Mutations in a nanobody designed against a FeoA domain protein

The starting design was a nanobody modelled against the FeoA domain protein of Clostridium baratii, cradling one target loop while its CDR3 lay along a neighbouring strand. All structures here, and all gains, losses and ties, were computational estimates rather than measurements.

Target sequence: MELINLKPGEHGIIDSIKGDSKLTKRLLALGCIEGTEIIMKMAAPLGDPLIINFRGFDLAIRKKDAKNIILLA

Starting nanobody: QVQLQESGGGLVQAGDSLRLSCAASGRTFSDLTIGWFRQAPGKEREFVAASSDYTLYADSVKGRFTISRNNAKNTVYLQMNSLKPEDTAVYYCVAQDISMFPVINGGLPDTYWGQGTQVTVSS

Modelled complex:
Amino acid sequence: MELINLKPGEHGIIDSIKGDSKLTKRLLALGCIEGTEIIMKMAAPLGDPLIINFRGFDLAIRKKDAKNIILLA
Amino acid sequence: QVQLQESGGGLVQAGDSLRLSCAASGRTFSDLTIGWFRQAPGKEREFVAASSDYTLYADSVKGRFTISRNNAKNTVYLQMNSLKPEDTAVYYCVAQDISMFPVINGGLPDTYWGQGTQVTVSS
């Protein structure tokens, strides 16, 4: 299940992160990896970027990149 | 800072078409979501359409409005077809940074607004 399919306020646990190594390395540096609980908070007013929460802080992430974050079923 | 310059508004008849343009500067164009909000007198601003890696439309304009980008000109267009009197509003070009960044205190990313352009659709 992709993170982008969550409604605001819903959460999930990261199963895998697909995509290029730049995205994965940047998320790793922020502590966002497999097993991390992530909350979909909202989309920005134009629908992109998305605002997600993990480990108690918020991150703006472009929707194209967020499509690479896969959640446990 | 992002500067947005709108053009293309005016007075038209119901059923007519109109194309709005929004030129953006001050930031890398590919790092911006650019779209349109509109505000009719006495109403709240409402989302119309947005262009990033994807397009998004309000239900009220789907099938009638088309948003597009010209990256070479750093410009976003809103083609408005089959216009109705209820489309009458000030249309604002709006931009949002889509770079990955931490957001402090539950805030929102900075949003940049154009000055607005009037679209009036008479019956």

Numbering is sequential along each chain, with no antibody scheme. Target L46, in that loop, sat among binder T33, F37, F47, A50 and V94. Nearby, binder T33 and S52 hydrogen-bonded to target D48, and binder D53 formed a salt bridge with target R62. In CDR3, F101 and V103 paired backbone to backbone with target A60 and D58, while M100 lay against target R26, L27, L59 and I61. Each trial modified the best design so far, called the parent, and all mutations were in the binder.

Trial 1. L56K replaced a CDR2 leucine that grazed target L46 and G47. Versus the parent, the mutant was predicted to bind better, and it became the new parent. The lysine made no lasting contact with the target, so the contacts did not explain the gain. A charged side chain may simply have suited the solvent-facing rim better than a leucine.

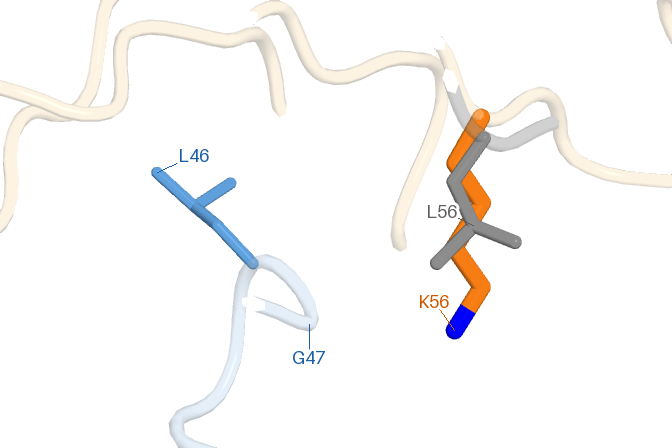
L56K beside target L46 and G47, with the old side chain gray, the new one orange and target residues blue. In every panel, a dashed line is a polar contact in that particular model; the discussion ignores those that don't recur across predictions.

Trial 2. I98S shortened a CDR3 residue that rested against target D48, P49 and R62. In silico, affinity came out about the same, and the parent was kept. Serine retained only the P49 contact, but binder D53 gained a salt bridge to target K64 and binder V103 reached target L59. Such gains may have offset the lost packing.

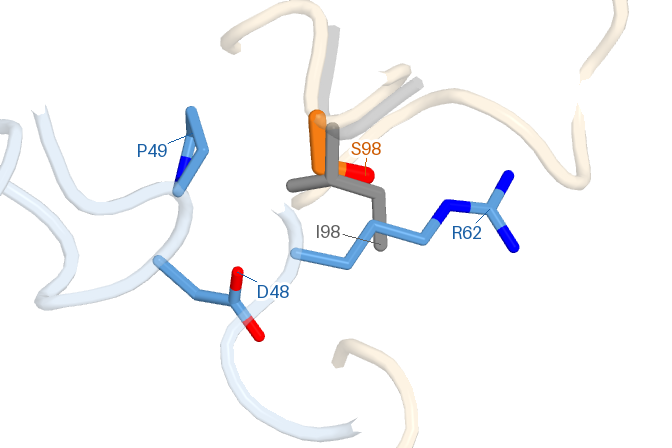
I98S with target D48, P49 and R62.

Trial 3. D31T changed a CDR1 aspartate that lay just within reach of target R62. The mutation impaired predicted binding, a notable result for so peripheral a residue, and was dropped. Threonine found no steady partner. The aspartate may have contributed a loose attraction to the arginine, since opposite charges need not pack closely to interact.

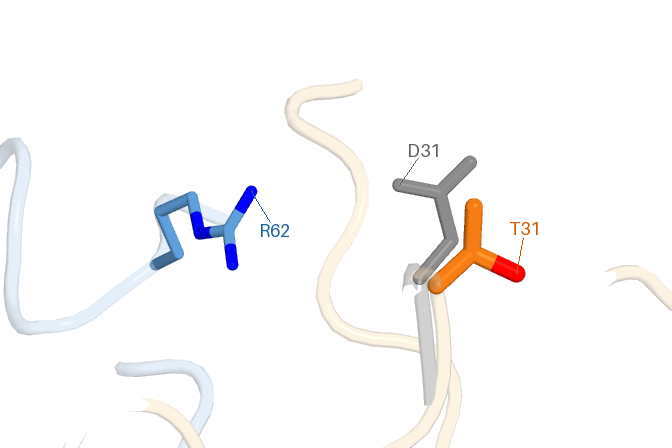
D31T near target R62.

Trial 4. G107A added a methyl group to a CDR3 glycine that had no stable target contact. With it introduced, computed affinity fell, and the parent stood. The alanine brushed target I51 and A60, and the nanobody shifted. CDR3 gained some packing, but binder S30 lost its hydrogen bond to target R62, and binder T33 and S52 lost theirs to target D48. Glycine may have allowed a loop conformation that alanine disfavored.

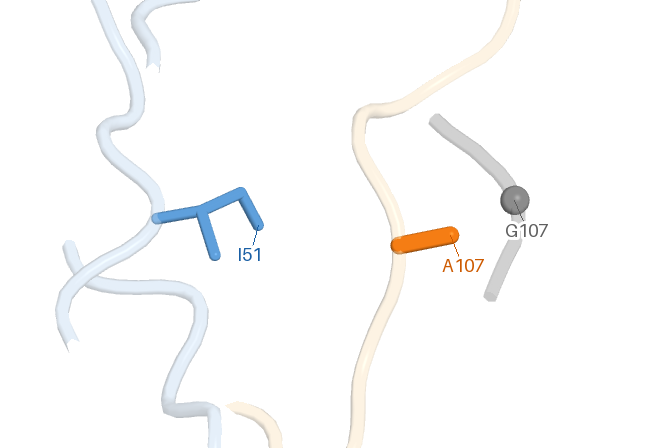
G107A near target I51, with the old binder laid onto the new pose.

Trial 5. L108G removed a CDR3 side chain that leaned on target M42. By the prediction, this probably impaired binding, so the leucine stayed. Glycine held no contact with the target. The likely cost was the hydrophobic packing against methionine, perhaps compounded by the flexibility of three consecutive glycines.

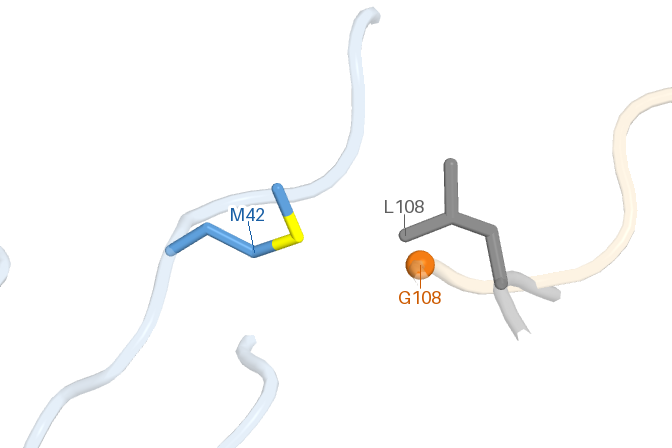
L108G with target M42.

Trial 6. G106A altered a CDR3 glycine that lightly touched target D58. The model made this a looser binder than the parent, and it was set aside. No reliable pose emerged, so its contacts could not be read. One possibility was that the loop needed backbone angles here that only glycine adopts easily.

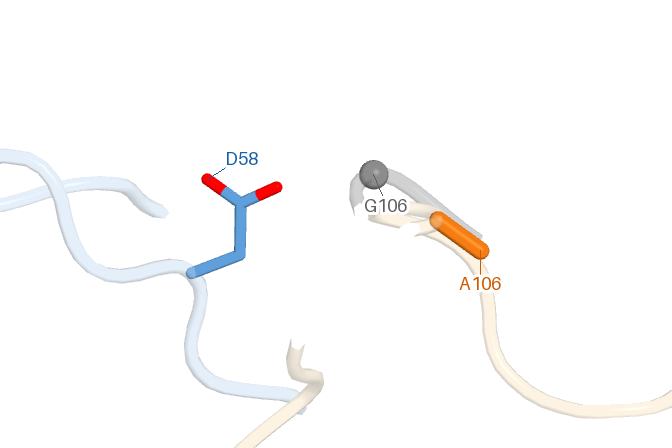
G106A with target D58.

Trial 7. G35H put a ring on a CDR1 position in marginal contact with target L46. Versus the parent, the mutant was predicted to bind far worse and was discarded. It could not be placed on the target with confidence. Judging from the parent, histidine probably crowded the hollow that received L46, where the lack of a side chain had left room.

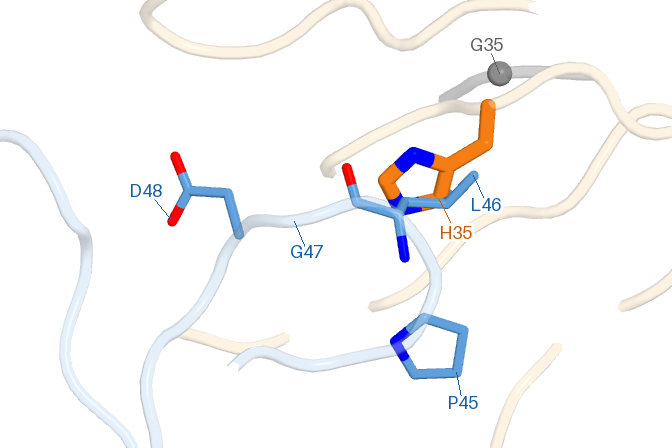
G35H laid onto the earlier design's pose, with target P45, L46, G47 and D48.

Trial 8. A50R and M100F were made together. Binder A50 had touched target L46, while M100 had contacted target R26, L27, L59 and I61, with a backbone hydrogen bond to R26. In silico, the pair lowered affinity, and neither was kept. R50 hydrogen-bonded to the L46 backbone but brought its positive charge near target K63, and binder D53 lost its salt bridge to target R62. F100 touched only R26 and L59, without the hydrogen bond. Either repulsion or the poorer fit of a rigid ring could have been responsible.

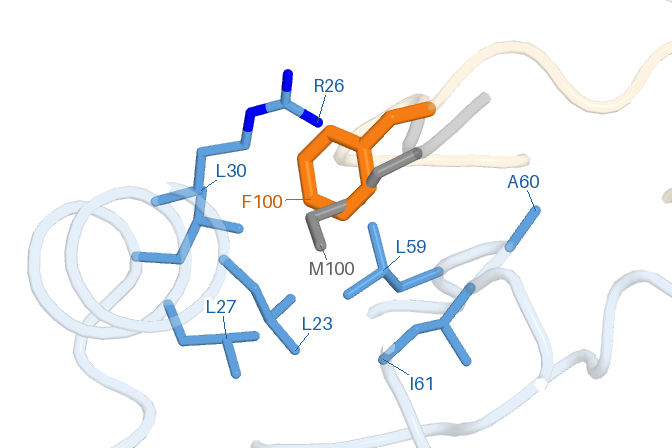
M100F among target residues including R26, L27, L59 and I61.

Trial 9. D53Y replaced the CDR2 aspartate that bridged to target R62 and touched K64, while sitting close to the like charge of target D48. The result was striking, since predicted binding was greatly impaired, and the parent was retained. The variant had no dependable pose. Tyrosine could not have kept the salt bridge, but whether that caused the drop remained unclear.

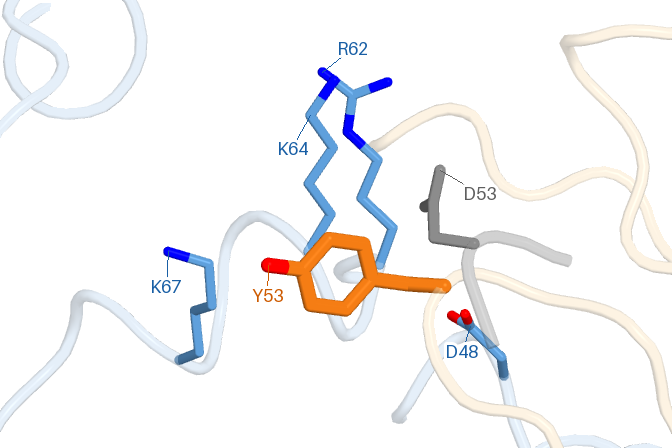
D53Y with target D48, R62, K64 and K67.

Trial 10. F101V shrank the CDR3 residue that lay against target A60 and paired with its backbone. With valine introduced, modelled affinity fell, and the mutation was rejected. V101 contacted target P49, I61 and R62 instead, and binder V103 took over the backbone bond to A60. Binder S30 and T33 also lost their hydrogen bonds to the target. CDR3 appeared to have slipped along the strand, plausibly at the expense of CDR1.

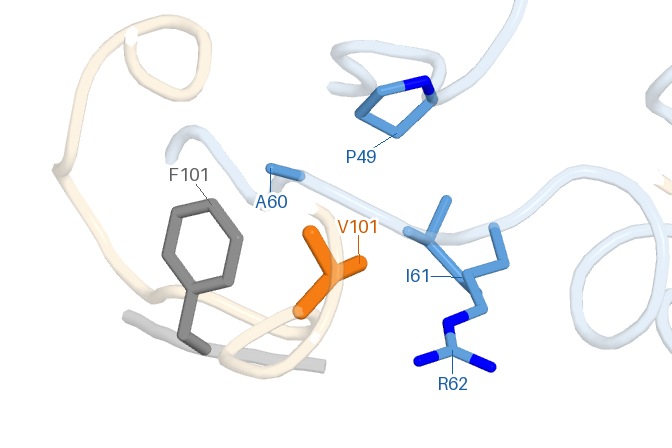
F101V with target P49, A60, I61 and R62, the old binder laid onto the new pose.

Trial 11. S99R and F101I changed two CDR3 residues near target A60, which the serine had skimmed and the phenylalanine had held through packing and a backbone bond. By the prediction, the pair probably improved binding, and both joined L56K in the parent. R99 still only skimmed A60, while I101 kept the backbone bond without the packing. Elsewhere, binder D53 gained a salt bridge to target K64, and binder Q96 traded target P45 and L46 for A44. Neither mutation could be credited alone, though the strand pairing evidently did not require an aromatic ring.

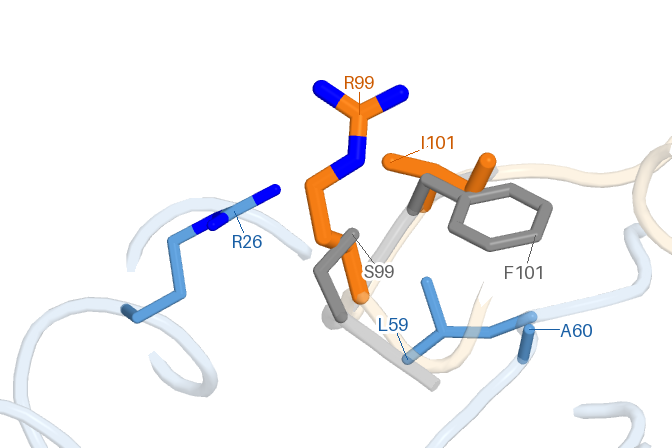
S99R and F101I with target R26, L59 and A60.

Trial 12. P102Q replaced a CDR3 proline in glancing contact with target D58 and L59. The variant was expected to be a looser binder than the parent and was not pursued. Q102 formed a backbone bond with target A60, and binder M100 reached target K22 and L23, but binder S30 and D53 lost their polar links to target R62. Proline lacks a backbone NH and restricts the chain, so it may have kept CDR3 out of this alternative pairing.

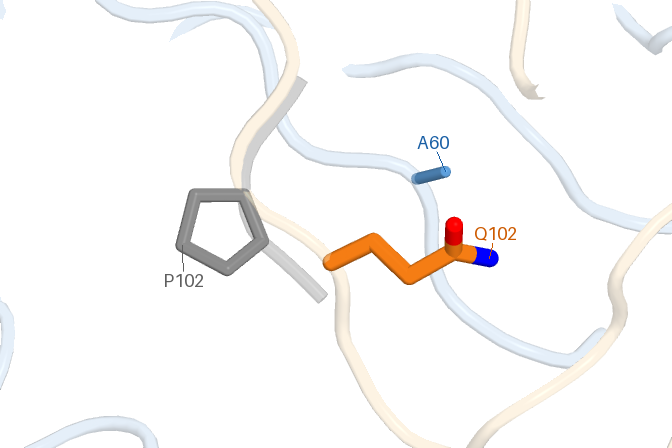
P102Q with target A60, the old binder laid onto the new pose.

Trial 13. G107A was tried on the current parent, in which the glycine just reached target I51. Versus that parent, it was predicted to bind worse, and the glycine stayed. Alanine made no steady contact. Although binder P102 gained target F57, binder L108 lost target A44 and I51, and binder P109 lost target A60. As in trial 4, the cost seemed to arise at other residues, probably through the shape of the loop.

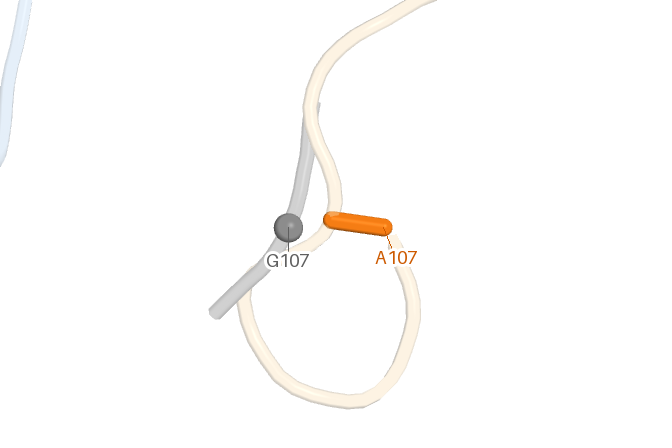
G107A, with no target residue close enough to be drawn.

Trial 14. I101Q put a polar side chain on the residue whose contact was its backbone bond to target A60. In silico, affinity rose, and this design became the parent. Glutamine kept that bond and added no contact of its own, while binder Q96 gained target P49 and binder P109 lost target I51. These changes hardly explained the gain. A side chain that was not packing against the target may have been better off polar.

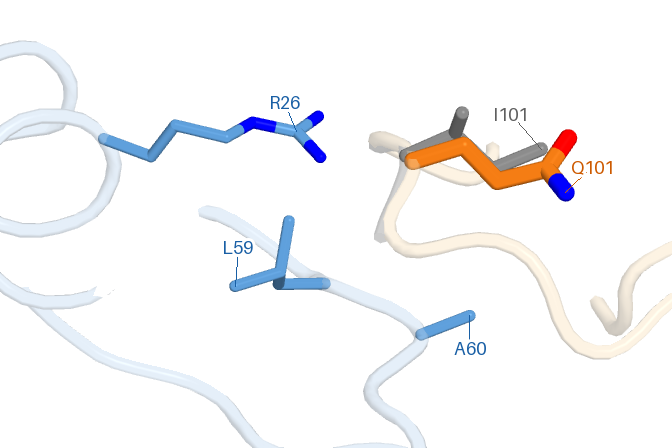
I101Q with target R26, L59 and A60.

Trial 15. G106T placed a branched side chain on a glycine whose backbone now hydrogen-bonded to target D58. The mutation impaired predicted binding, which was instructive beside trial 6, and it was dropped. Threonine lost the bond and found no replacement, and binder Q96 came away from target P49. With alanine also disfavored, the position probably depended on glycine's small size or backbone freedom.

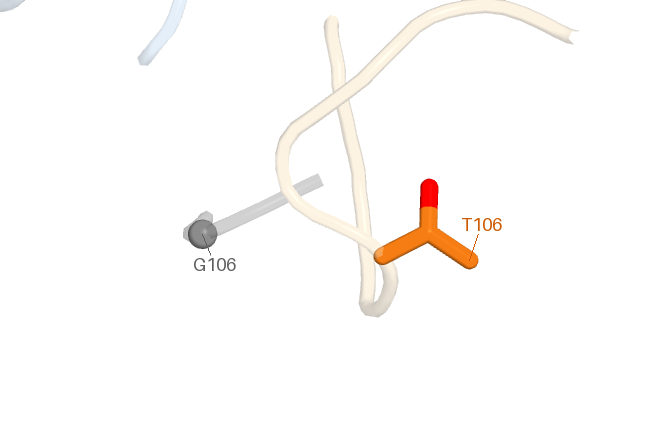
G106T, with the old binder laid onto the new pose and no target residue near enough to be drawn.

Trial 16. Q101R gave a longer, charged side chain to the residue paired with target A60. With arginine introduced, computed affinity fell, so glutamine remained. The backbone bond survived, but binder Q96 lost target P49, binder L108 lost target A44, and binder P109 moved from target A60 to P49 and I51. Polarity alone was apparently not enough. The extra length, or a positive charge in the region of target R26, may have unsettled the loop.

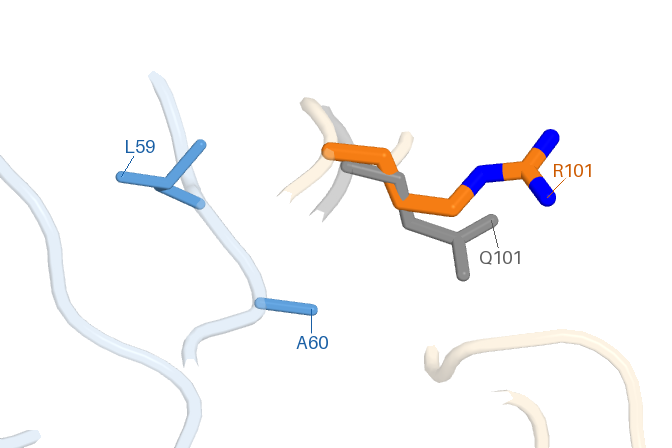
Q101R with target L59 and A60.

Trial 17. D53Y was repeated on the current parent, where the aspartate still bridged to target R62, touched K64 and lay near D48. By the prediction, it probably made little difference to binding, and the parent was kept. Tyrosine lay against target K64 and K67, and binder Y54, V103 and P109 gained packing on target I4, I51 and P49, respectively. That may have balanced the loss of the salt bridge and of the hydrogen bonds to target D48. The contrast with trial 9 suggested that tolerance here depended on CDR3, where the two parents differed.

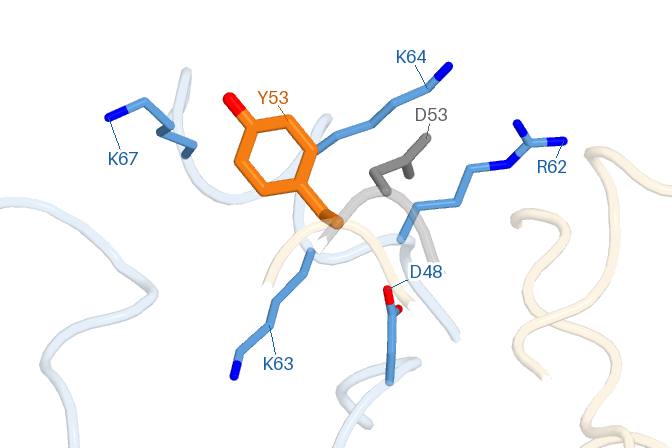
D53Y with target D48, R62, K63, K64 and K67.

The best design was the one from trial 14, carrying L56K, S99R and F101Q relative to the start. It was predicted to bind far better than the starting nanobody, with a confidently modelled interface.

Final nanobody: QVQLQESGGGLVQAGDSLRLSCAASGRTFSDLTIGWFRQAPGKEREFVAASSDYTKYADSVKGRFTISRNNAKNTVYLQMNSLKPEDTAVYYCVAQDIRMQPVINGGLPDTYWGQGTQVTVSS

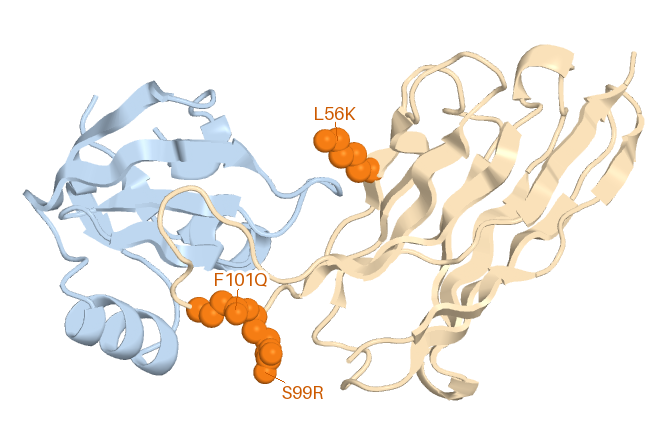
The whole final complex, with the target pale blue, the binder pale orange and the side chains that differ from the start as orange spheres.

The predictions favored a binder that enclosed target L46 and paired with the strand at target D58 and A60. The enclosure used binder T33, F37, F47, A50 and V94, mostly hydrophobic residues, with G35 apparently leaving room. The pairing used the backbones of binder 101 and 103, with proline preferred to glutamine between them and neutral, polar glutamine the best residue tried at 101. Binder M100 and L108 supplied hydrophobic packing, whereas 98 tolerated serine. At the rim, lysine was preferred to leucine at binder 56 and aspartate to threonine at 31, while R99 was supported only as part of a pair. Aspartate, facing target R62, was the safer choice at binder 53. The predictions argued against bulk at binder 35, side chains on G106 or G107, stripping L108, combining A50R with M100F, and changes that shifted CDR3 along the target strand.